An arginine on a loop was the most distinctive residue of this site, a positive charge among several acidic neighbors. The target was a bacterial MazF family transcriptional regulator, and the binder an antibody Fv. All structures and binding effects were evaluated in silico with a model, not measured.

Target: MGTPAAGSVVLVPFPFSDLSQSKRRPAVVLAEAGRGDWILCQITSKAYADSRAVLLTDDDFECGSLRIESHARPAKLFTAHEGLFISEPGVLTAASLKRIRDTVVTVIQGKP

Starting Fv: VH: QVQLQQSGPELVKPGASVKISCKASGYTFTFHFMSWVKQRPGEGPEWIGRINPSSQKTSSTGKFKDKATLTADKSSNTAYIHLSSLTSEDSAVYFCARANDNGVLAYWGQGTTLTVSS VL: DIQMTQSPASLSASVGEAVTITCRLSENFHKFLAWYQQKQGKSPQLLVYRASNLEEGVPSRFSGSGSGTQFSLKINSLQPEDFGTYYCQHNYKNKYTFGGGTKLEIK

Computed backbone of the complex, before any changes:
Amino acid sequence: MGTPAAGSVVLVPFPFSDLSQSKRRPAVVLAEAGRGDWILCQITSKAYADSRAVLLTDDDFECGSLRIESHARPAKLFTAHEGLFISEPGVLTAASLKRIRDTVVTVIQGKP
Amino acid sequence: QVQLQQSGPELVKPGASVKISCKASGYTFTFHFMSWVKQRPGEGPEWIGRINPSSQKTSSTGKFKDKATLTADKSSNTAYIHLSSLTSEDSAVYFCARANDNGVLAYWGQGTTLTVSS
Amino acid sequence: DIQMTQSPASLSASVGEAVTITCRLSENFHKFLAWYQQKQGKSPQLLVYRASNLEEGVPSRFSGSGSGTQFSLKINSLQPEDFGTYYCQHNYKNKYTFGGGTKLEIK
Repeated sequence: MGTPAAGSVVLVPFPFSDLSQSKRRPAVVLAEAGRGDWILCQITSKAYADSRAVLLTDDDFECGSLRIESHARPAKLFTAHEGLFISEPGVLTAASLKRIRDTVVTVIQGKP
Repeated sequence: QVQLQQSGPELVKPGASVKISCKASGYTFTFHFMSWVKQRPGEGPEWIGRINPSSQKTSSTGKFKDKATLTADKSSNTAYIHLSSLTSEDSAVYFCARANDNGVLAYWGQGTTLTVSS
Repeated sequence: DIQMTQSPASLSASVGEAVTITCRLSENFHKFLAWYQQKQGKSPQLLVYRASNLEEGVPSRFSGSGSGTQFSLKINSLQPEDFGTYYCQHNYKNKYTFGGGTKLEIK
């Protein structure tokens, strides 16, 4: 796997609730956090109502794709080391990354 | 063990319509796009489009917008491609295909041969 | 639209030889290119994804390389079961585009 960058969509291992296995889940790389750590935003295909979720369609990907229509979840931020990244199924456009980042900022500021 | 089982060969006359099926098993049908791919003899594969079986939303290339209609039946885990106003240019093998978690078409049906002949 | 040029269109080689197939794209795609093998009468089978990652179960004699606009598939020590047609494929704007193919024939 090459060096990640902001806008990369990566697969990150998430353990099952019983910790017996891990499942690969997509996330958007938003920013460096230093020393190989990155700030990421969860991606989900679940149909939960989340007013801050950002729909990812065909036009949001520069290259690659996901398994199904999905949403970035700006309120579901986490930090992970790049050594945990399993693969990179896609890369978002600069415009889509900006839209997700702007929504993250709104969430952090406590705005609707 | 993802499996995509397609309906059998079709021999049809010009101007007719045909519906090809793709029955999915070994995974949750509504969690993955289903793609359709056309391949004429001696040519490379050509992606037609895909359907989200949960929402029924489709996308396809402009070339196939008026030729192919994609549908999915959640209750039978079956995707369909309906081809209309058939001409000899529509004679091809049609595949259904599903991407893996890396976004690459990794699971393919066995193909359905369509022959449009007068 | 993205132009893909696959070369050579056909080639013949003997068992045990190494062969290289190339795929050239009109625009930079950051390694988002896959390789497929298709035997006559069968569906395509994924060999390589994201330029250099072997799909599970694919023999190690296959290798992919490249980035940007030029990608290669190499087969070291060609085996009888390797003849068939090989296609490159890229994902751009969530659309799948395949190359024209390289037919590999055993001498």

Binder residues are marked HC (heavy chain) or LC (light chain), and unmarked residues are the target's. Numbering is sequential along each chain, not by an antibody scheme. Each trial was compared with the reference, the best design up to that point.

## Trial 1: HC S59R/LC Y92E

HC S59 in CDR-H2 hydrogen-bonded to D58, and LC Y92 in CDR-L3 rested against E62. With both edits in place, predicted binding was about the same, so neither was kept. The arginine formed a salt bridge with D58, while the new glutamate only grazed E62–G64. A gain and a loss may have canceled.

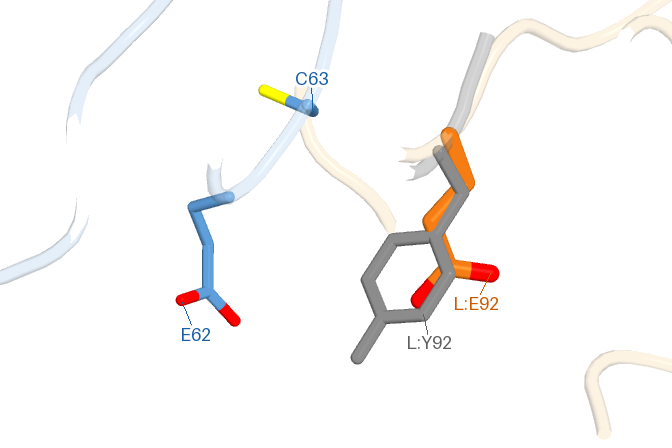
LC Y92E beside target E62 and C63, with the old side chain gray, the new one orange and target residues blue. Here and below, any dashes link polar atoms that lie close in one sampled model; the text goes by what most predictions agree on, which may be fewer bonds.

## Trial 2: HC H32G

HC H32 in CDR-H1 lay against R67, the loop arginine. The modeled complex suggested that glycine loosened binding, and it was dropped. Contact with R67 faded, HC N52 left I68, and HC R98 ended up near R67. Lost packing and charge repulsion probably both contributed.

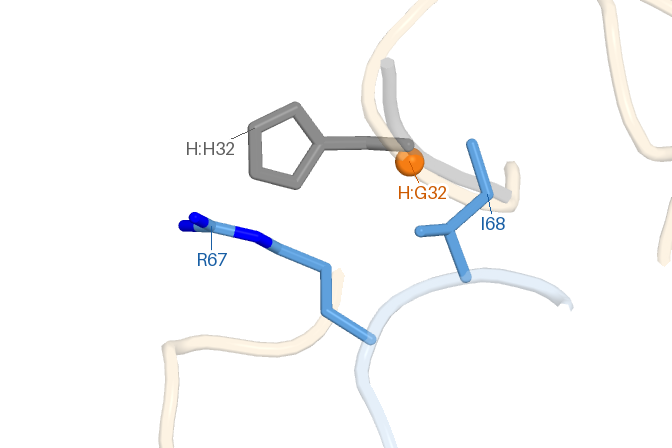
HC H32G with target R67 and I68.

## Trial 3: HC H32N/K57R

The histidine against R67 was replaced again, along with HC K57 in CDR-H2, which only brushed E69. Scoring the pair suggested better binding, and it became the reference. HC N32 touched R67 and I68 lightly, while HC R57 lay along E69 and formed a salt bridge. Arginine's reach and broad charged tip plausibly suited that glutamate, though neither edit was tested alone.

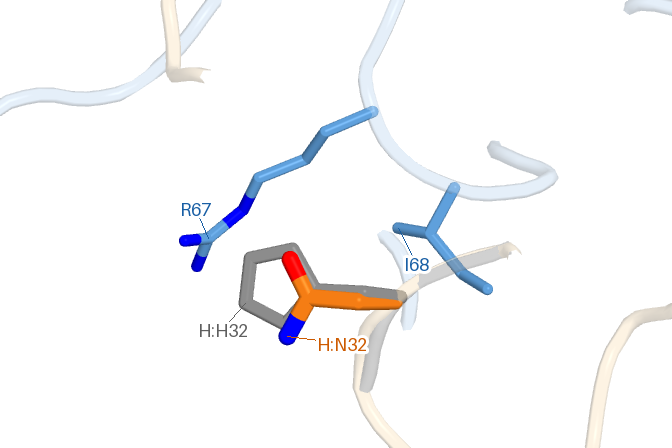
HC H32N with target R67 and I68.

## Trial 4: HC G103A

HC G103 in CDR-H3 sat at the edge of S65 and P89. With alanine there, the binder was expected to bind about as well, and the reference stood. The alanine nestled against G64, S65 and P89, but LC N94 lost contacts with F61 and S65. There seemed to be room for a methyl group, without net benefit.

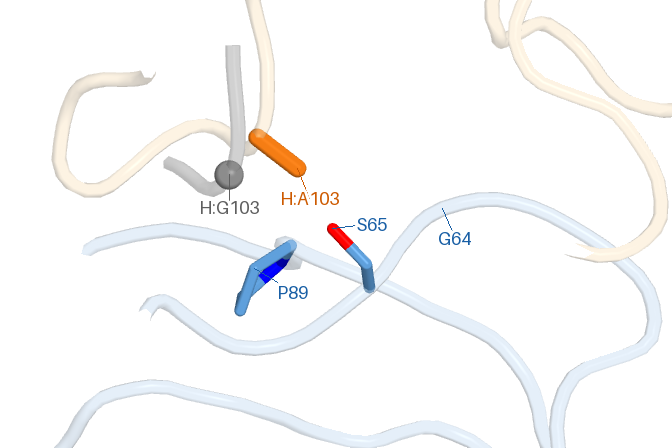
HC G103A with target G64, S65 and P89.

## Trial 5: HC F31L

HC F31 in CDR-H1 skimmed R67 and I68. The model suggested that leucine left binding essentially unchanged, and it was not kept. Leucine was similarly peripheral, also grazing S45, so the aromatic ring probably contributed little.

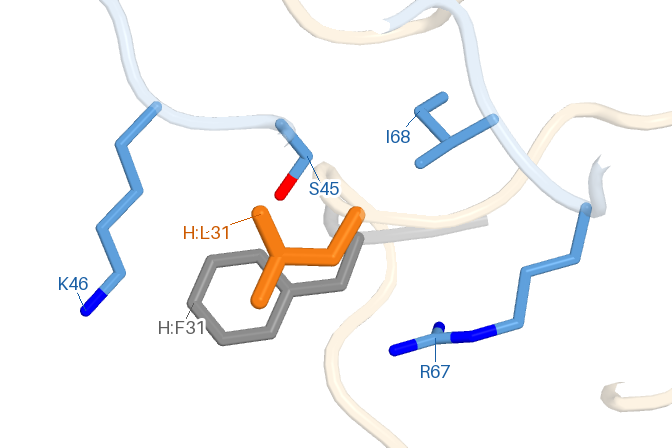
HC F31L with target S45, K46, R67 and I68.

## Trial 6: HC N32R/D101E

HC N32 lightly touched R67, and HC D101 in CDR-H3 formed a salt bridge with it. Scoring these edits suggested far poorer binding, and both were discarded. HC R32 pressed against R67, while the longer HC E101 paired with R24 instead. R67 had thus traded a counter-charge for a like charge, a likely cause of the drop.

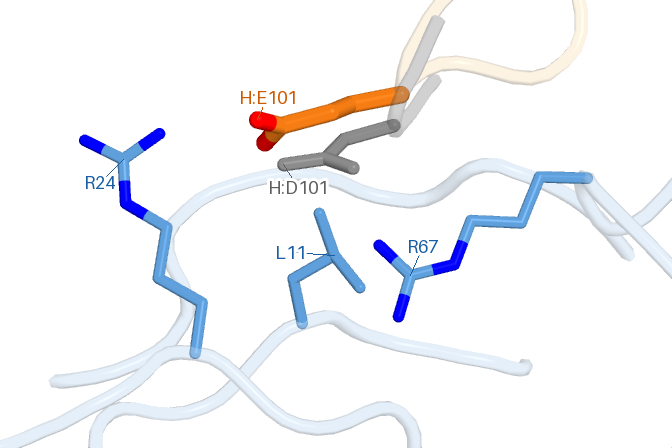
HC D101E with target L11, R24 and R67.

## Trial 7: HC A99D/LC F32K

HC A99 in CDR-H3 lay against R67. LC F32 in CDR-L1 covered C63, G64 and the stretch from E88 to V91. With both changed, the binder was predicted to bind far worse, and the pair was dropped. The model could not place this variant reliably, so its contacts were unknown. Putting charges into two nonpolar contacts may have been costly, but this trial could not separate them.

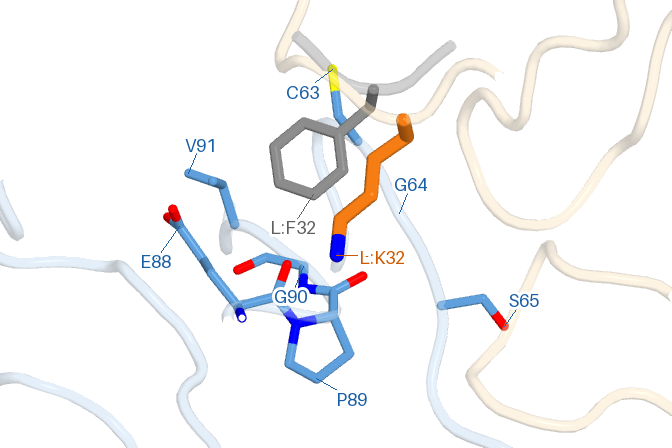
LC F32K laid onto the earlier design's pose, with target C63–S65 and E88–V91.

## Trial 8: HC F31Y/LC K93N

HC F31 skimmed R67 and I68, while LC K93 in CDR-L3 made backbone-to-backbone hydrogen bonds with F61 and E62. The modeled complex suggested looser binding, so the reference stayed. The tyrosine's backbone bonded to R67, but LC N93 kept only faint contacts around D58–E62. Losing the backbone pairing, and a positive charge beside an acidic stretch, was the likelier cause.

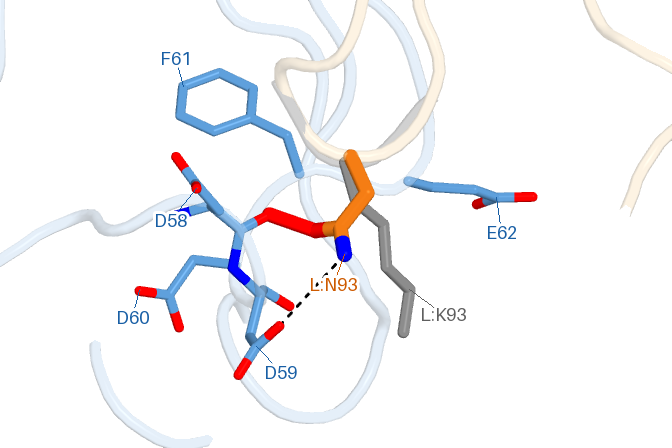
LC K93N with target D58 through E62.

## Trial 9: HC S59T/D101E

HC S59 hydrogen-bonded to D58, and HC D101 paired with R67. Scoring suggested roughly unchanged binding, and neither edit was carried forward. Threonine preserved the hydrogen bond, and the glutamate again switched to R24, also resting on L11. That switch looked tolerable here, pointing to HC N32R as the main problem in trial 6.

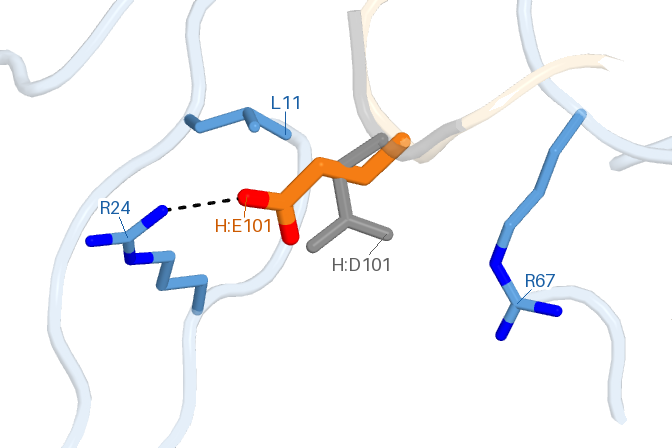
HC D101E with target L11, R24 and R67.

## Trial 10: LC F32K

This time only the phenylalanine covering C63, G64 and E88–V91 changed. With lysine in place, predicted binding was far worse, and the edit was rejected. Lysine gained a salt bridge to E88 and a hydrogen bond to its backbone, but lost G64 and V91. An ion pair apparently could not replace a broad ring on this largely nonpolar patch. This edit could also explain much of trial 7.

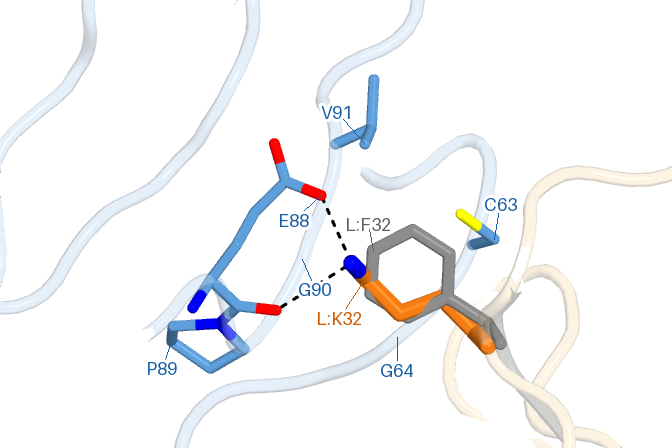
LC F32K with target C63, G64 and E88–V91.

## Trial 11: LC N94A

LC N94 in CDR-L3 touched D58 and F61 and hydrogen-bonded to S65. The modeled complex suggested that alanine tightened binding, and this became the reference. Alanine retained only the D58 contact. Elsewhere, LC R50 gained a hydrogen bond to S87, while LC F32 and LC N91 lost interactions with G64. These contacts did not explain the gain, though a smaller residue may have eased the fit.

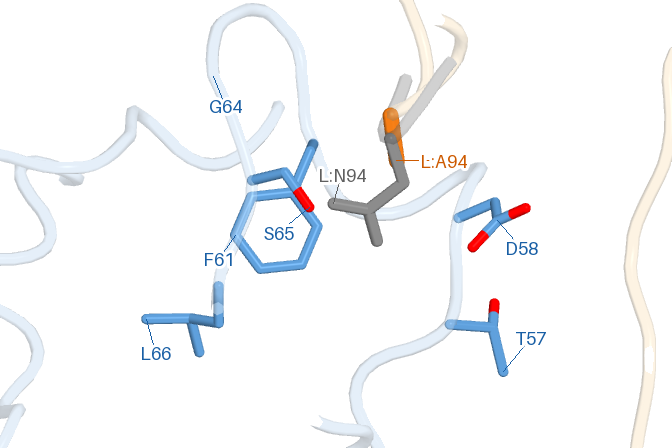
LC N94A with target T57, D58, F61 and G64–L66.

## Trial 12: HC N100P/LC Y92G

HC N100 in CDR-H3 grazed R67, and LC Y92 rested on E62. Scoring the pair suggested much poorer binding, so it was discarded. Both new residues made only faint contacts. R67 lost its bonds to HC N32 and HC D101, and S65 its bond to HC R50. Proline may have distorted CDR-H3, or glycine loosened CDR-L3.

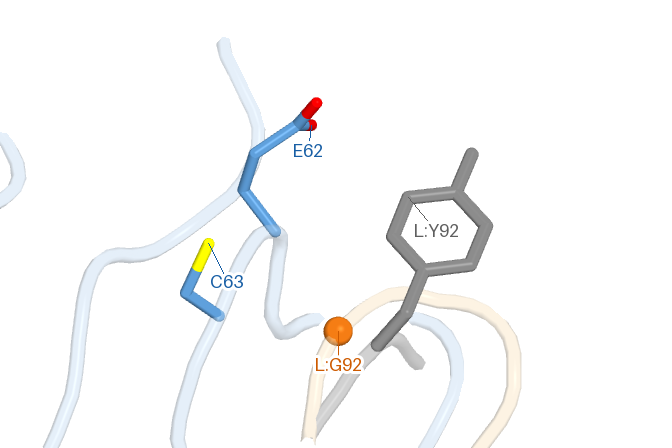
LC Y92G with target E62 and C63.

## Trial 13: LC Y96R

LC Y96 in CDR-L3 was by now only lightly touching S65. With arginine there, the binder was predicted to bind worse, and the tyrosine stayed. The arginine hydrogen-bonded to S65, but HC R50 lost its own bond to that serine, and LC K93 let go of D59. The new charge probably displaced existing interactions.

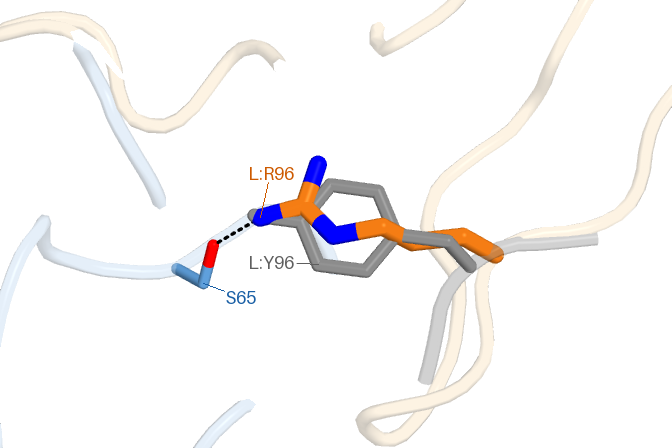
LC Y96R with target S65.

## Trial 14: HC F29I/G103A

HC F29 in CDR-H1 had no consistent target contact, and HC G103 brushed S65, L66 and P89. The model suggested little change in binding, and neither edit was kept. Isoleucine stayed out of the interface, and alanine again settled against S65 and P89. Lost bonds to R67 and S87 may have offset that packing.

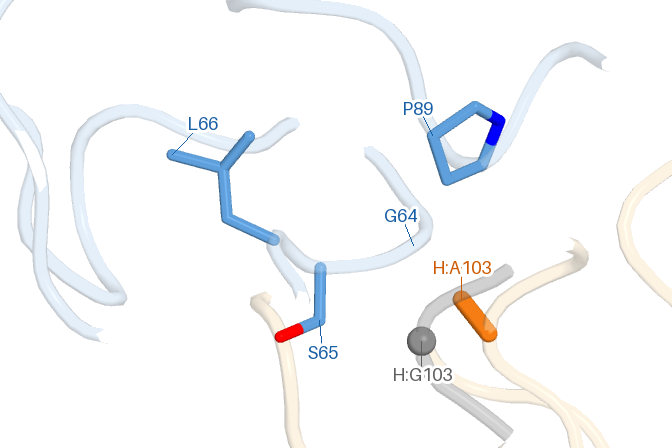
HC G103A with target G64–L66 and P89.

## Trial 15: HC N52T/LC Y92F

HC N52 in CDR-H2 lay against I68 and hydrogen-bonded to E69, while LC Y92 rested on E62. Scoring suggested about the same binding, leaving the reference in place. Both replacements made weaker contacts, but LC K93 gained a backbone bond to E62 and LC F32 regained G64, perhaps compensating.

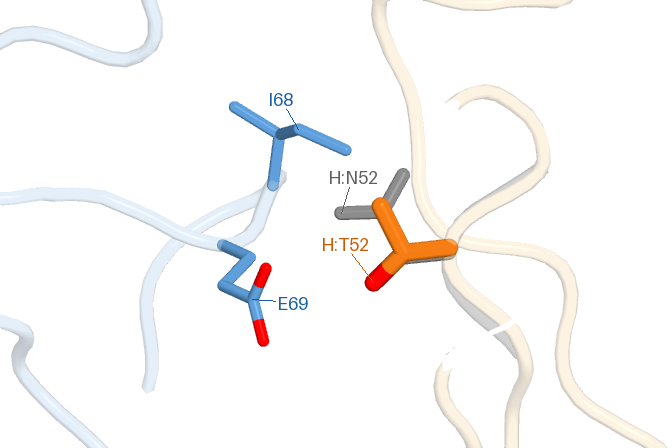
HC N52T with target I68 and E69.

## What the predictions favored

The best design was the trial 11 reference, carrying HC H32N/K57R and LC N94A. It had a confidently modeled interface and was predicted to bind far better than the starting Fv.

Final Fv: VH: QVQLQQSGPELVKPGASVKISCKASGYTFTFNFMSWVKQRPGEGPEWIGRINPSSQRTSSTGKFKDKATLTADKSSNTAYIHLSSLTSEDSAVYFCARANDNGVLAYWGQGTTLTVSS VL: DIQMTQSPASLSASVGEAVTITCRLSENFHKFLAWYQQKQGKSPQLLVYRASNLEEGVPSRFSGSGSGTQFSLKINSLQPEDFGTYYCQHNYKAKYTFGGGTKLEIK

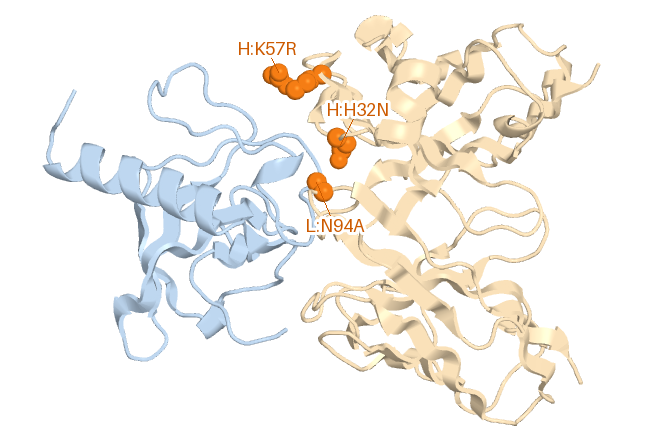
The whole final complex, with the target pale blue, the binder pale orange and side chains that differ from the start as orange spheres.

Around R67, the predictions favored neutral or acidic partners: a polar side chain at HC 32, the aspartate at HC 101, and HC F33, never varied, lying along R67–E69 with a backbone bond. The acidic residues were met by positive side chains, with HC R57 at E69, HC R50 and LC K95 at D58, and LC K93 against D59. The patch around C63, G90 and V91 favored the aromatic ring of LC F32 over lysine, and LC 94 favored a small alanine over asparagine.

The changes to avoid were glycine or a positive charge at HC 32, lysine at LC 32 and arginine at LC 96. HC A99D, HC N100P, LC Y92G and LC K93N were suspect too, though each was tried only in a pair. A new salt bridge or hydrogen bond tended not to help predicted binding when it cost existing packing or bonds.